The site on this target, a thioesterase domain-containing protein from Pararhizobium polonicum, sets leucine and valine side chains among arginines, acidic residues and small polar groups. A binder has to cover the greasy surface without burying the nearby charges unpaired or meeting them with like charges.

The target sequence is: MKVLREEGGEVEISLRSRPELTNRKGDIHGGVLASLIDLAASRATRSLGELKGVSTVTLLTNYIAPAQGDITIRATVLKAGRSTSFVDVRICNADGDLAATGSITLRIIR

The starting design is a helical minibinder of 74 residues: DEEDESSSFSRMFDKFFEAFISFLDLFNKVKENGNDPELKEELRESFDKFSSAYGKFSPIANAFMRALLEQALN

A model of the two together, with the target as the first chain:
């Protein structure tokens, strides 16, 4: 896994496909995608400044198309208040097609 | 100072992801090897270690792995 960008509430992660992440068809498990979305949102929020931690309050995912092969995960903080961060995450396949989206609310722990 | 906090979180994230991958590998081995009770015990232990260390860090991954563990043990 390679973090391509991580600052200002923006995170971009490149992930090579690994057999451990996929089902027999080579599709990345939906739970893996949700976990990556959650983690990318956490990193994006932390990139805004020093925090002791974050805790996920809500996560909504949409699985748009199969995620196969190498993927790119992009997280953008839409708004960060004193105790709450709202993050948009997108996962794209190598061809640029959208595979999944995430809308995340995090509690900020200072 | 910012780099130190970022480095600490980055190291935790890497360790978390390694543990997550290790669990998924064990889960796949259980599915491939049917009812091997030693592999099922290893999977349970892997989940317990992950949950204890990282469960609060990633509640989504923890919930997903718990569901997989329950599937493998049935």
């Amino acid at each position: 896994m390679k973090v391509l960008r991580e600052e200002g509430g923006e995170v971009e992660i490149s992930l090579r496909s690994r057999p451990e992440l996929t089902n027999r068809k080579g599709d990345i498990h939906g739970g893996v995608l949700a976990s990556l979305i959650d983690l990318a949102a956490s990193r994006a929020t932390r990139s805004l400044g020093e925090l002791k931690g974050v805790s996920t309050v809500t996560l909504l995912t949409n699985y748009i198309a199969p995620a196969q092969g190498d993927i790119t995960i992009r997280a953008t903080v839409l708004k960060a208040g004193r105790s709450t961060s709202f993050v948009d995450v997108r996962i794209c396949n190598a061809d640029g097609d959208l595979a999944a989206t995430g809308s995340i609310t995090l509690r900020i722990i200072r | 100072d910012e780099e130190d906090e970022s480095s600490s979180f980055s190291r935790m994230f890497d360790k978390f992801f390694e543990a997550f991958i290790s669990f998924l590998d064990l889960f796949n081995k259980v599915k491939e090897n049917g009812n091997d009770p030693e592999l099922k015990e290893e999977l349970r232990e892997s989940f317990d270690k992950f949950s204890s260390a990282y469960g609060k860090f990633s509640p989504i991954a923890n919930a997903f792995m718990r569901a997989l563990l329950e599937q493998a043990l049935n």

Every complex here is a model, and every binding outcome is predicted from those models rather than measured. The binder initially relies on phenylalanines and aliphatic residues, mostly in its first and third helices. Substitutions are always in the binder, and each variant is compared with the parent, meaning the best design so far.

With leucine in place of Phe9, valine in place of Phe13 and methionine in place of Phe64, predicted binding is far weaker, so the parent stays. The first two rings lay against target Met1, Leu39, Arg43 and Arg46, and the third against target His29, Gly31 and Val32. The variant cannot be placed reliably. Lost aromatic surface is a plausible cause, though no single substitution can be blamed.

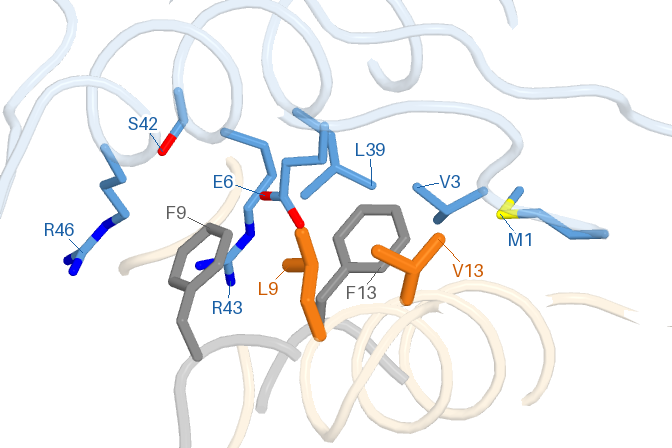
Valine in place of Phe13 and leucine in place of Phe9, with old side chains gray, new ones orange, and target residues, including Leu39, Arg43 and Arg46, blue. Here and below, any dashes link polar atoms that lie close in one sampled model; the text goes by what most predictions agree on, which may be fewer bonds.

Serine in place of Glu5 with tyrosine in place of Phe13 seems to enhance predicted affinity, and both are kept. Loop position 5 goes from marginal contact to none that persists. Tyr13 gives up target Met1, keeps Leu39 and Arg43, and adds Ser42 and Arg46, polar neighbours that may suit a hydroxyl-bearing ring. Binder Phe9 and Ser10 also engage target Glu6, and binder Asp14 forms a salt bridge with target Arg43.

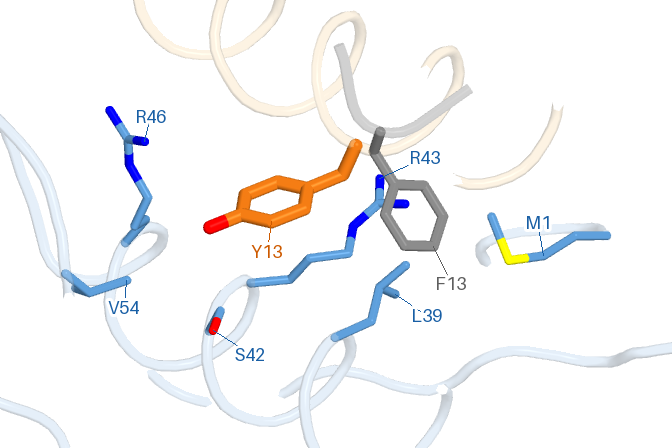
Tyrosine in place of Phe13, with target Leu39, Ser42, Arg43 and Arg46.

In the variant with lysine in place of Asn28 and tyrosine in place of Phe64, modelled recognition of the target is better, making it the parent. Asn28, on the first helix, only grazed target Pro19 and Glu20, whereas the longer lysine rests against Pro19. Tyr64 covers target Gly31 and Val32 as phenylalanine did. The contacts point toward the lysine, but neither substitution is tested alone.

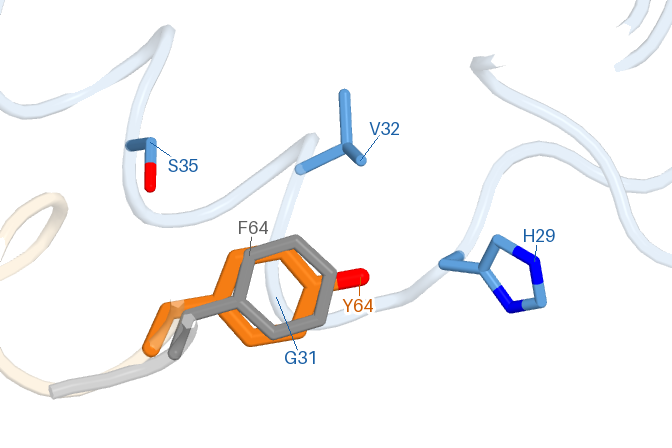
Tyrosine in place of Phe64, with target His29, Gly31, Val32 and Ser35.

Binding is predicted to be stronger with asparagine in place of Asp1, tryptophan in place of Phe9, lysine in place of Pro59 and serine in place of Glu70. All four carry forward. The larger ring at 9 adds target Arg43 to Glu6, Arg46 and Ser47. On the third helix, proline merely leaned on target Thr56, while lysine hydrogen-bonds to that residue's backbone and to target Ser55. Either gain could matter; positions 1 and 70 make no lasting contact.

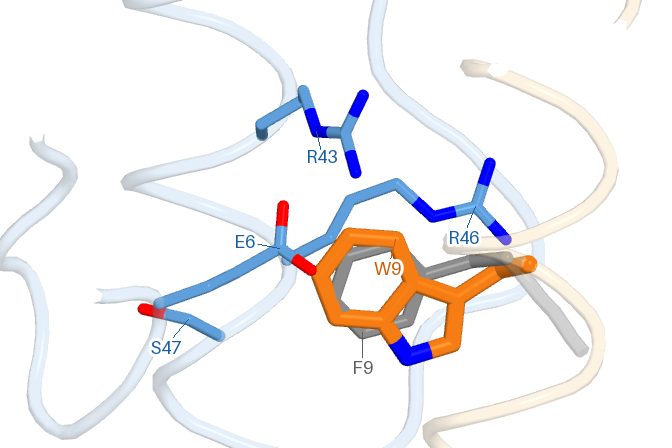
Tryptophan in place of Phe9, with target Glu6, Arg43, Arg46 and Ser47.

Asparagine in place of Ser6, valine in place of both Ile21 and Ile60, and aspartate in place of Asn33 seem to leave computed affinity about intact, and are not kept. Position 21 shifts from target Leu21 to Glu20, while position 60 keeps target Ala34 and Asp38 but loses Leu59. Position 6 stays marginal and 33 stays off the interface. Slightly shorter branched side chains appear tolerable.

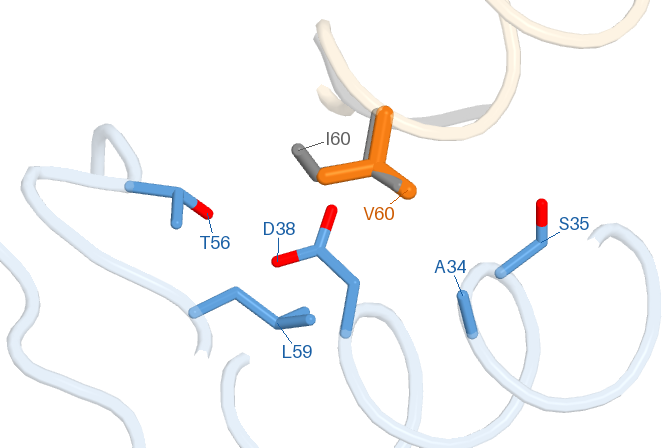
Valine in place of Ile60, with target Ala34, Asp38 and Leu59.

With glycine in place of Asp25 alone, predicted recognition is better, and this becomes the parent. The aspartate, on the first helix, pressed against target Glu20, so the gain probably comes from relieving repulsion between two acids. Glycine hardly reaches that residue, but binder Ile21 now meets it, and binder Lys28 hydrogen-bonds to the backbone of target Pro19.

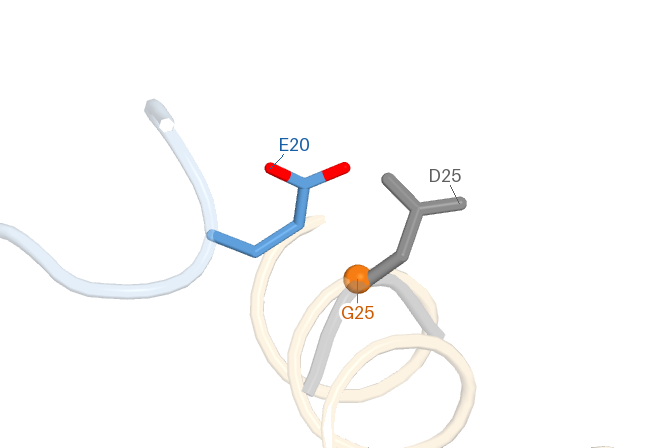
Glycine in place of Asp25, with target Glu20.

Expected binding is about the same with glycine in place of Asn35 and glutamate in place of Lys49, and the parent stands. These positions, in a loop and the second helix respectively, have no stable contact with the target before or after.

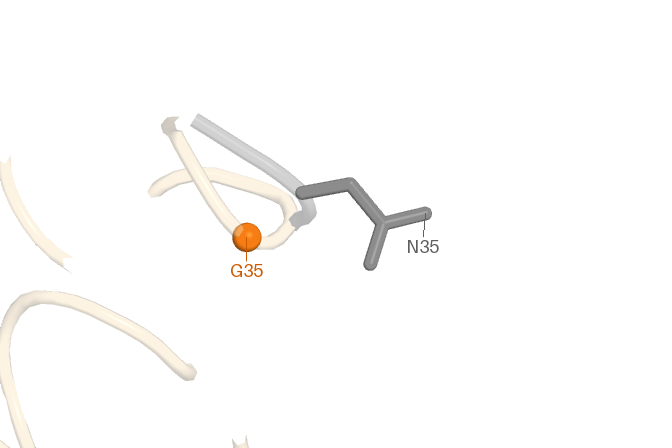
Glycine in place of Asn35, with no target residue near enough to draw.

Glutamate in place of Ser10, serine in place of Tyr13, tryptophan in place of Asp14 and lysine in place of Leu24 seem to diminish predicted affinity greatly, and are dropped. Position 10 loses its hydrogen bonds to target Glu6 and Arg43, and the broad packing of Tyr13 shrinks to a hydrogen bond with that arginine. Position 14 trades its salt bridge for a hydrogen bond to the backbone of target Met1, while 24 still meets target Glu20. Binder Trp9 loses contacts too. Dismantling the network around the arginine is the likely cost.

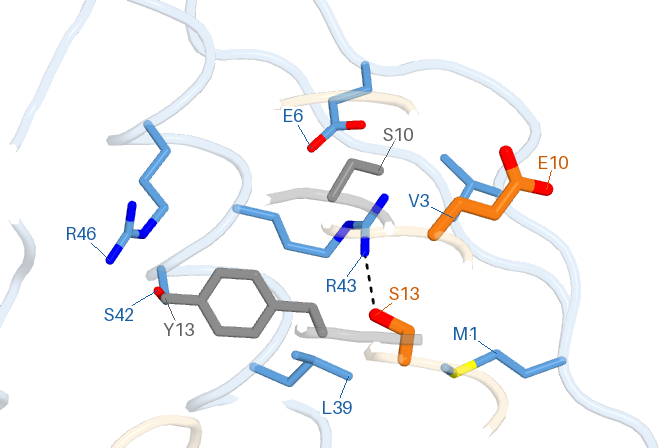
Serine in place of Tyr13 and glutamate in place of Ser10, with target Glu6, Leu39, Arg43 and Arg46.

In the variant with asparagine in place of Glu2, methionine in place of Phe16 and lysine in place of Ser22, computed recognition is better, and all three are kept. The contacts do not explain this. Met16 only brushes target Leu39, where phenylalanine sat snugly, positions 2 and 22 lie outside the interface, and binder Ser58 loses a hydrogen bond to target Asp38.

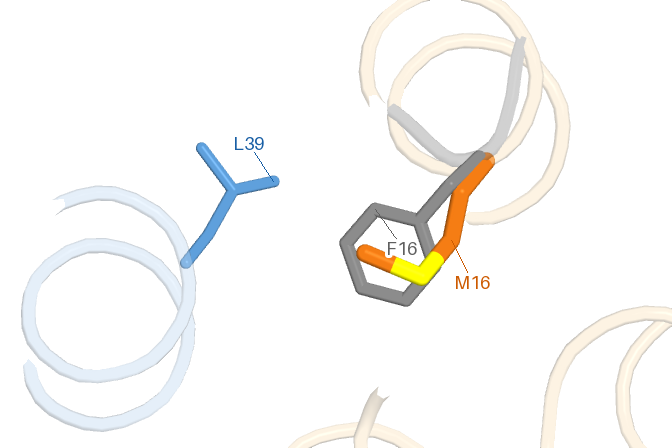
Methionine in place of Phe16, with target Leu39.

Modelled binding is far weaker with serine in place of Met16 and glutamine in place of Tyr64, so neither is retained. Ser16 loses the light touch on target Leu39, and Gln64 keeps target Gly31 but not Val32. Despite some new contacts elsewhere, binder Lys28 and Lys59 lose hydrogen bonds. Both substitutions remove nonpolar surface, which may unsettle how the helices sit.

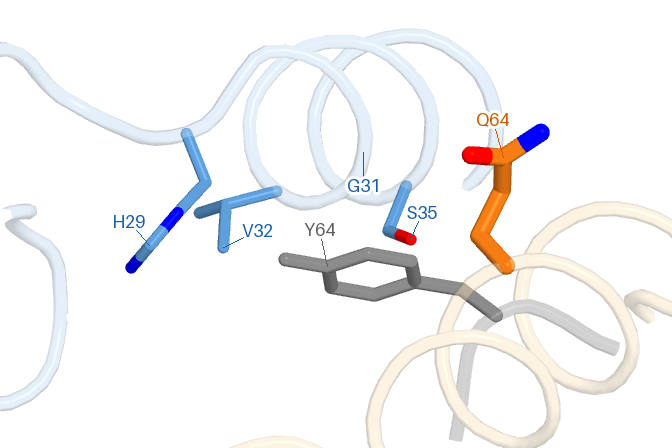
Glutamine in place of Tyr64, with target His29, Gly31, Val32 and Ser35.

Phenylalanine in place of Ser10 seems to diminish predicted affinity, and the parent stays. Serine hydrogen-bonds to target Glu6 and Arg43, whereas the ring only skims them, and binder Trp9 loses target Ser47. This isolated substitution suggests that a small hydrogen-bonding group fits best between these charges.

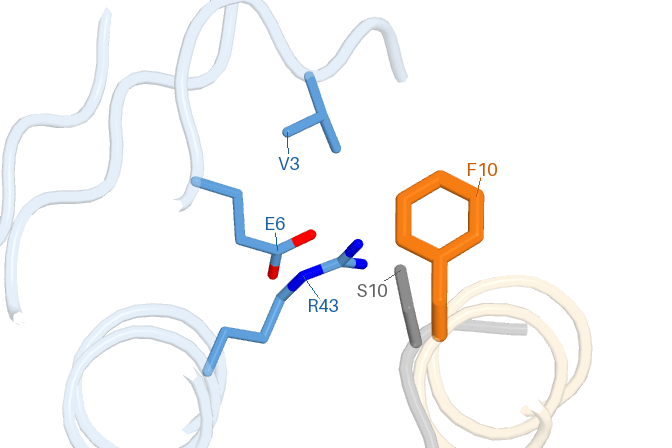
Phenylalanine in place of Ser10, with target Val3, Glu6 and Arg43.

With valine in place of Ile21, serine in place of Asp36 and lysine in place of Pro37, modelled recognition is essentially intact, and the parent is unchanged. Valine keeps target Glu20 and exchanges Leu21 for Arg18, while the other two positions remain out of contact. Again, valine looks acceptable at 21.

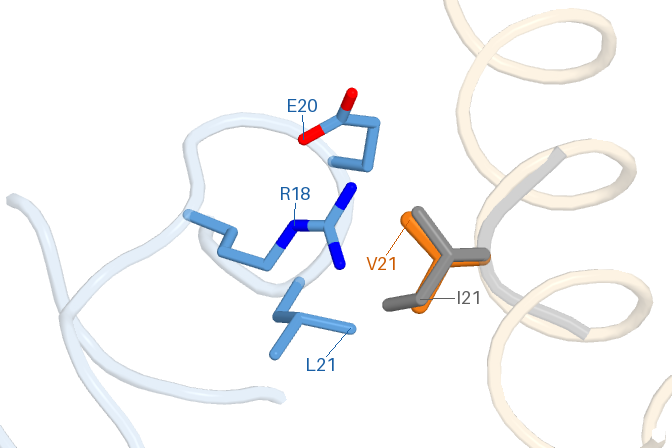
Valine in place of Ile21, with target Arg18, Glu20 and Leu21.

Predicted binding is far weaker with arginine in place of Ser10, glutamate in place of Asp14, and leucine in place of both Ile21 and Lys59. The set is discarded, and there is no trustworthy arrangement to inspect. In the parent, Ser10 and Asp14 hold target Arg43, Ile21 lies against target Glu20 and Leu21, and Lys59 bonds to target Ser55 and Thr56. Arginine could repel the target's arginine, and a leucine side chain cannot hydrogen-bond, but these effects cannot be separated.

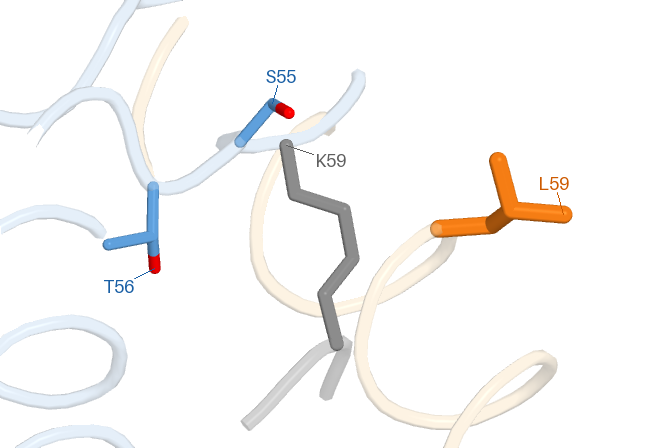
Leucine in place of Lys59, laid onto the parent's pose, with target Ser55 and Thr56.

Tryptophan in place of Phe17 seems to leave expected affinity roughly intact, and is not adopted. Both rings reach from the first helix to target Met1, Leu15 and Leu36, with tryptophan swapping Leu39 for Leu21. Binder Lys28 loses its backbone hydrogen bond to target Thr22. This hydrophobic patch apparently accepts a larger ring without rewarding it.

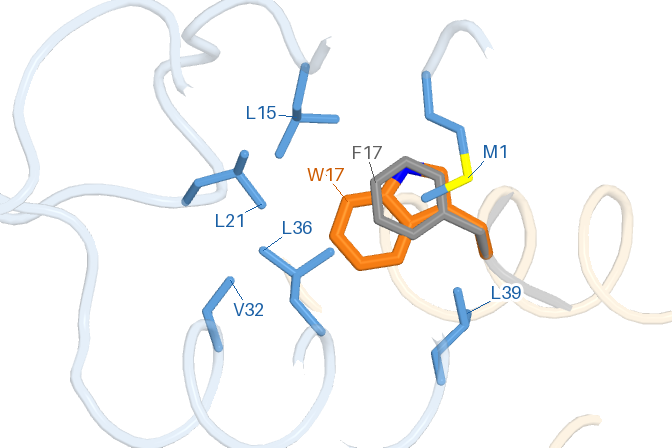
Tryptophan in place of Phe17, with target Met1, Leu15, Leu21, Leu36 and Leu39.

In the variant with lysine in place of Tyr13, alanine in place of both Leu24 and Gly25, and arginine in place of Lys28, predicted recognition is far poorer, and the parent stands. The variant's placement is too uncertain to read. Lysine would put a positive charge where tyrosine lay against target Arg43 and Arg46, while the other substitutions could disturb contacts with target Pro19, Glu20 and Thr22.

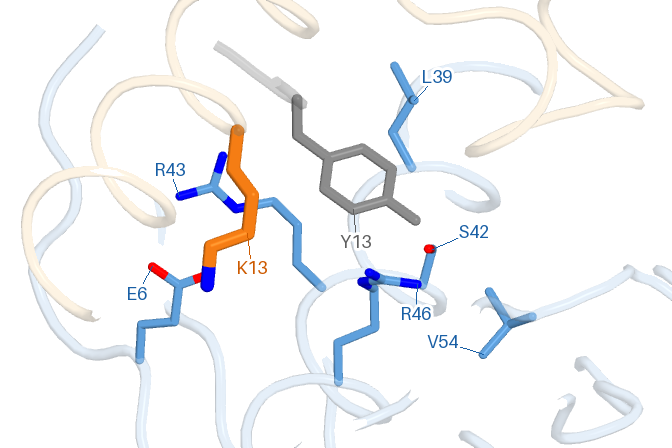
Lysine in place of Tyr13, with target Leu39, Ser42, Arg43 and Arg46.

Computed binding is far weaker with tyrosine in place of both Phe17 and Leu24 and arginine in place of Ile21, so these are dropped. No dependable complex emerges. Phe17 occupied the hydrophobic patch, with Ile21 against target Glu20 and Leu21 and binder Leu24 against the same glutamate. Burying a hydroxyl or crowding that edge with bulkier polar groups might be responsible.

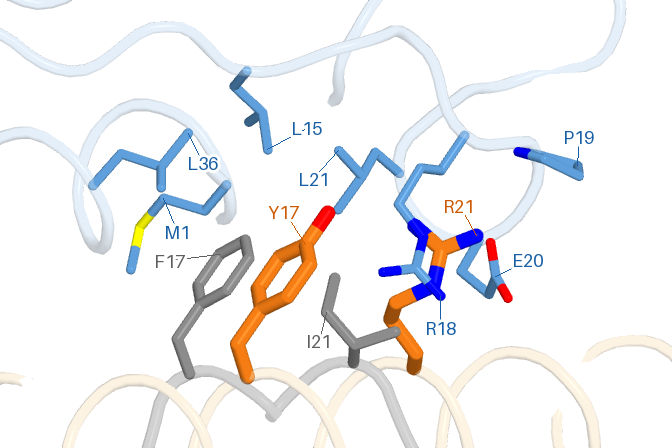
Tyrosine in place of Phe17 and arginine in place of Ile21, laid onto the parent's pose, with target Leu15, Glu20, Leu21 and Leu36.

The best design overall is the parent that acquired Asn2, Met16 and Lys22. It is predicted to bind far better than the start, with a confidently modelled interface.

Its sequence is: NNEDSSSSWSRMYDKMFEAFIKFLGLFKKVKENGNDPELKEELRESFDKFSSAYGKFSKIANAYMRALLSQALN

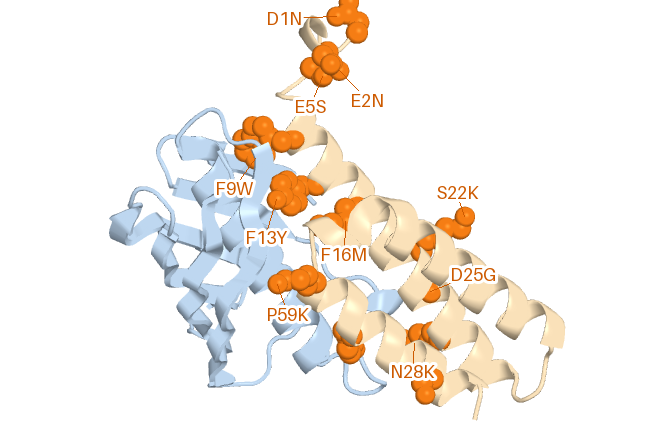
The whole final complex, with the target pale blue, the binder pale orange and side chains that differ from the start as orange spheres.

For this target, the predictions favor aromatic rings at binder positions 9 and 13, here tryptophan and tyrosine, against target Arg43 and Arg46, supported by a small hydroxyl at binder position 10 and an aspartate at 14. The nonpolar surface is covered by binder Phe17, Phe20 and Tyr64, with tryptophan also tolerated at 17. Aliphatic side chains suit binder positions 21, 24 and 60, and lysines at 28 and 59 supply hydrogen bonds to the target's backbone.

The predictions disfavor an acid at binder position 25, beside target Glu20, and a bulky hydrophobe at binder position 10, both lessons from single substitutions. Less certainly, because the substitutions came in groups, they argue against removing the rings at 9, 13 and 64, bringing positive charge toward the target's arginines, or crowding its hydrophobic patch with large polar side chains.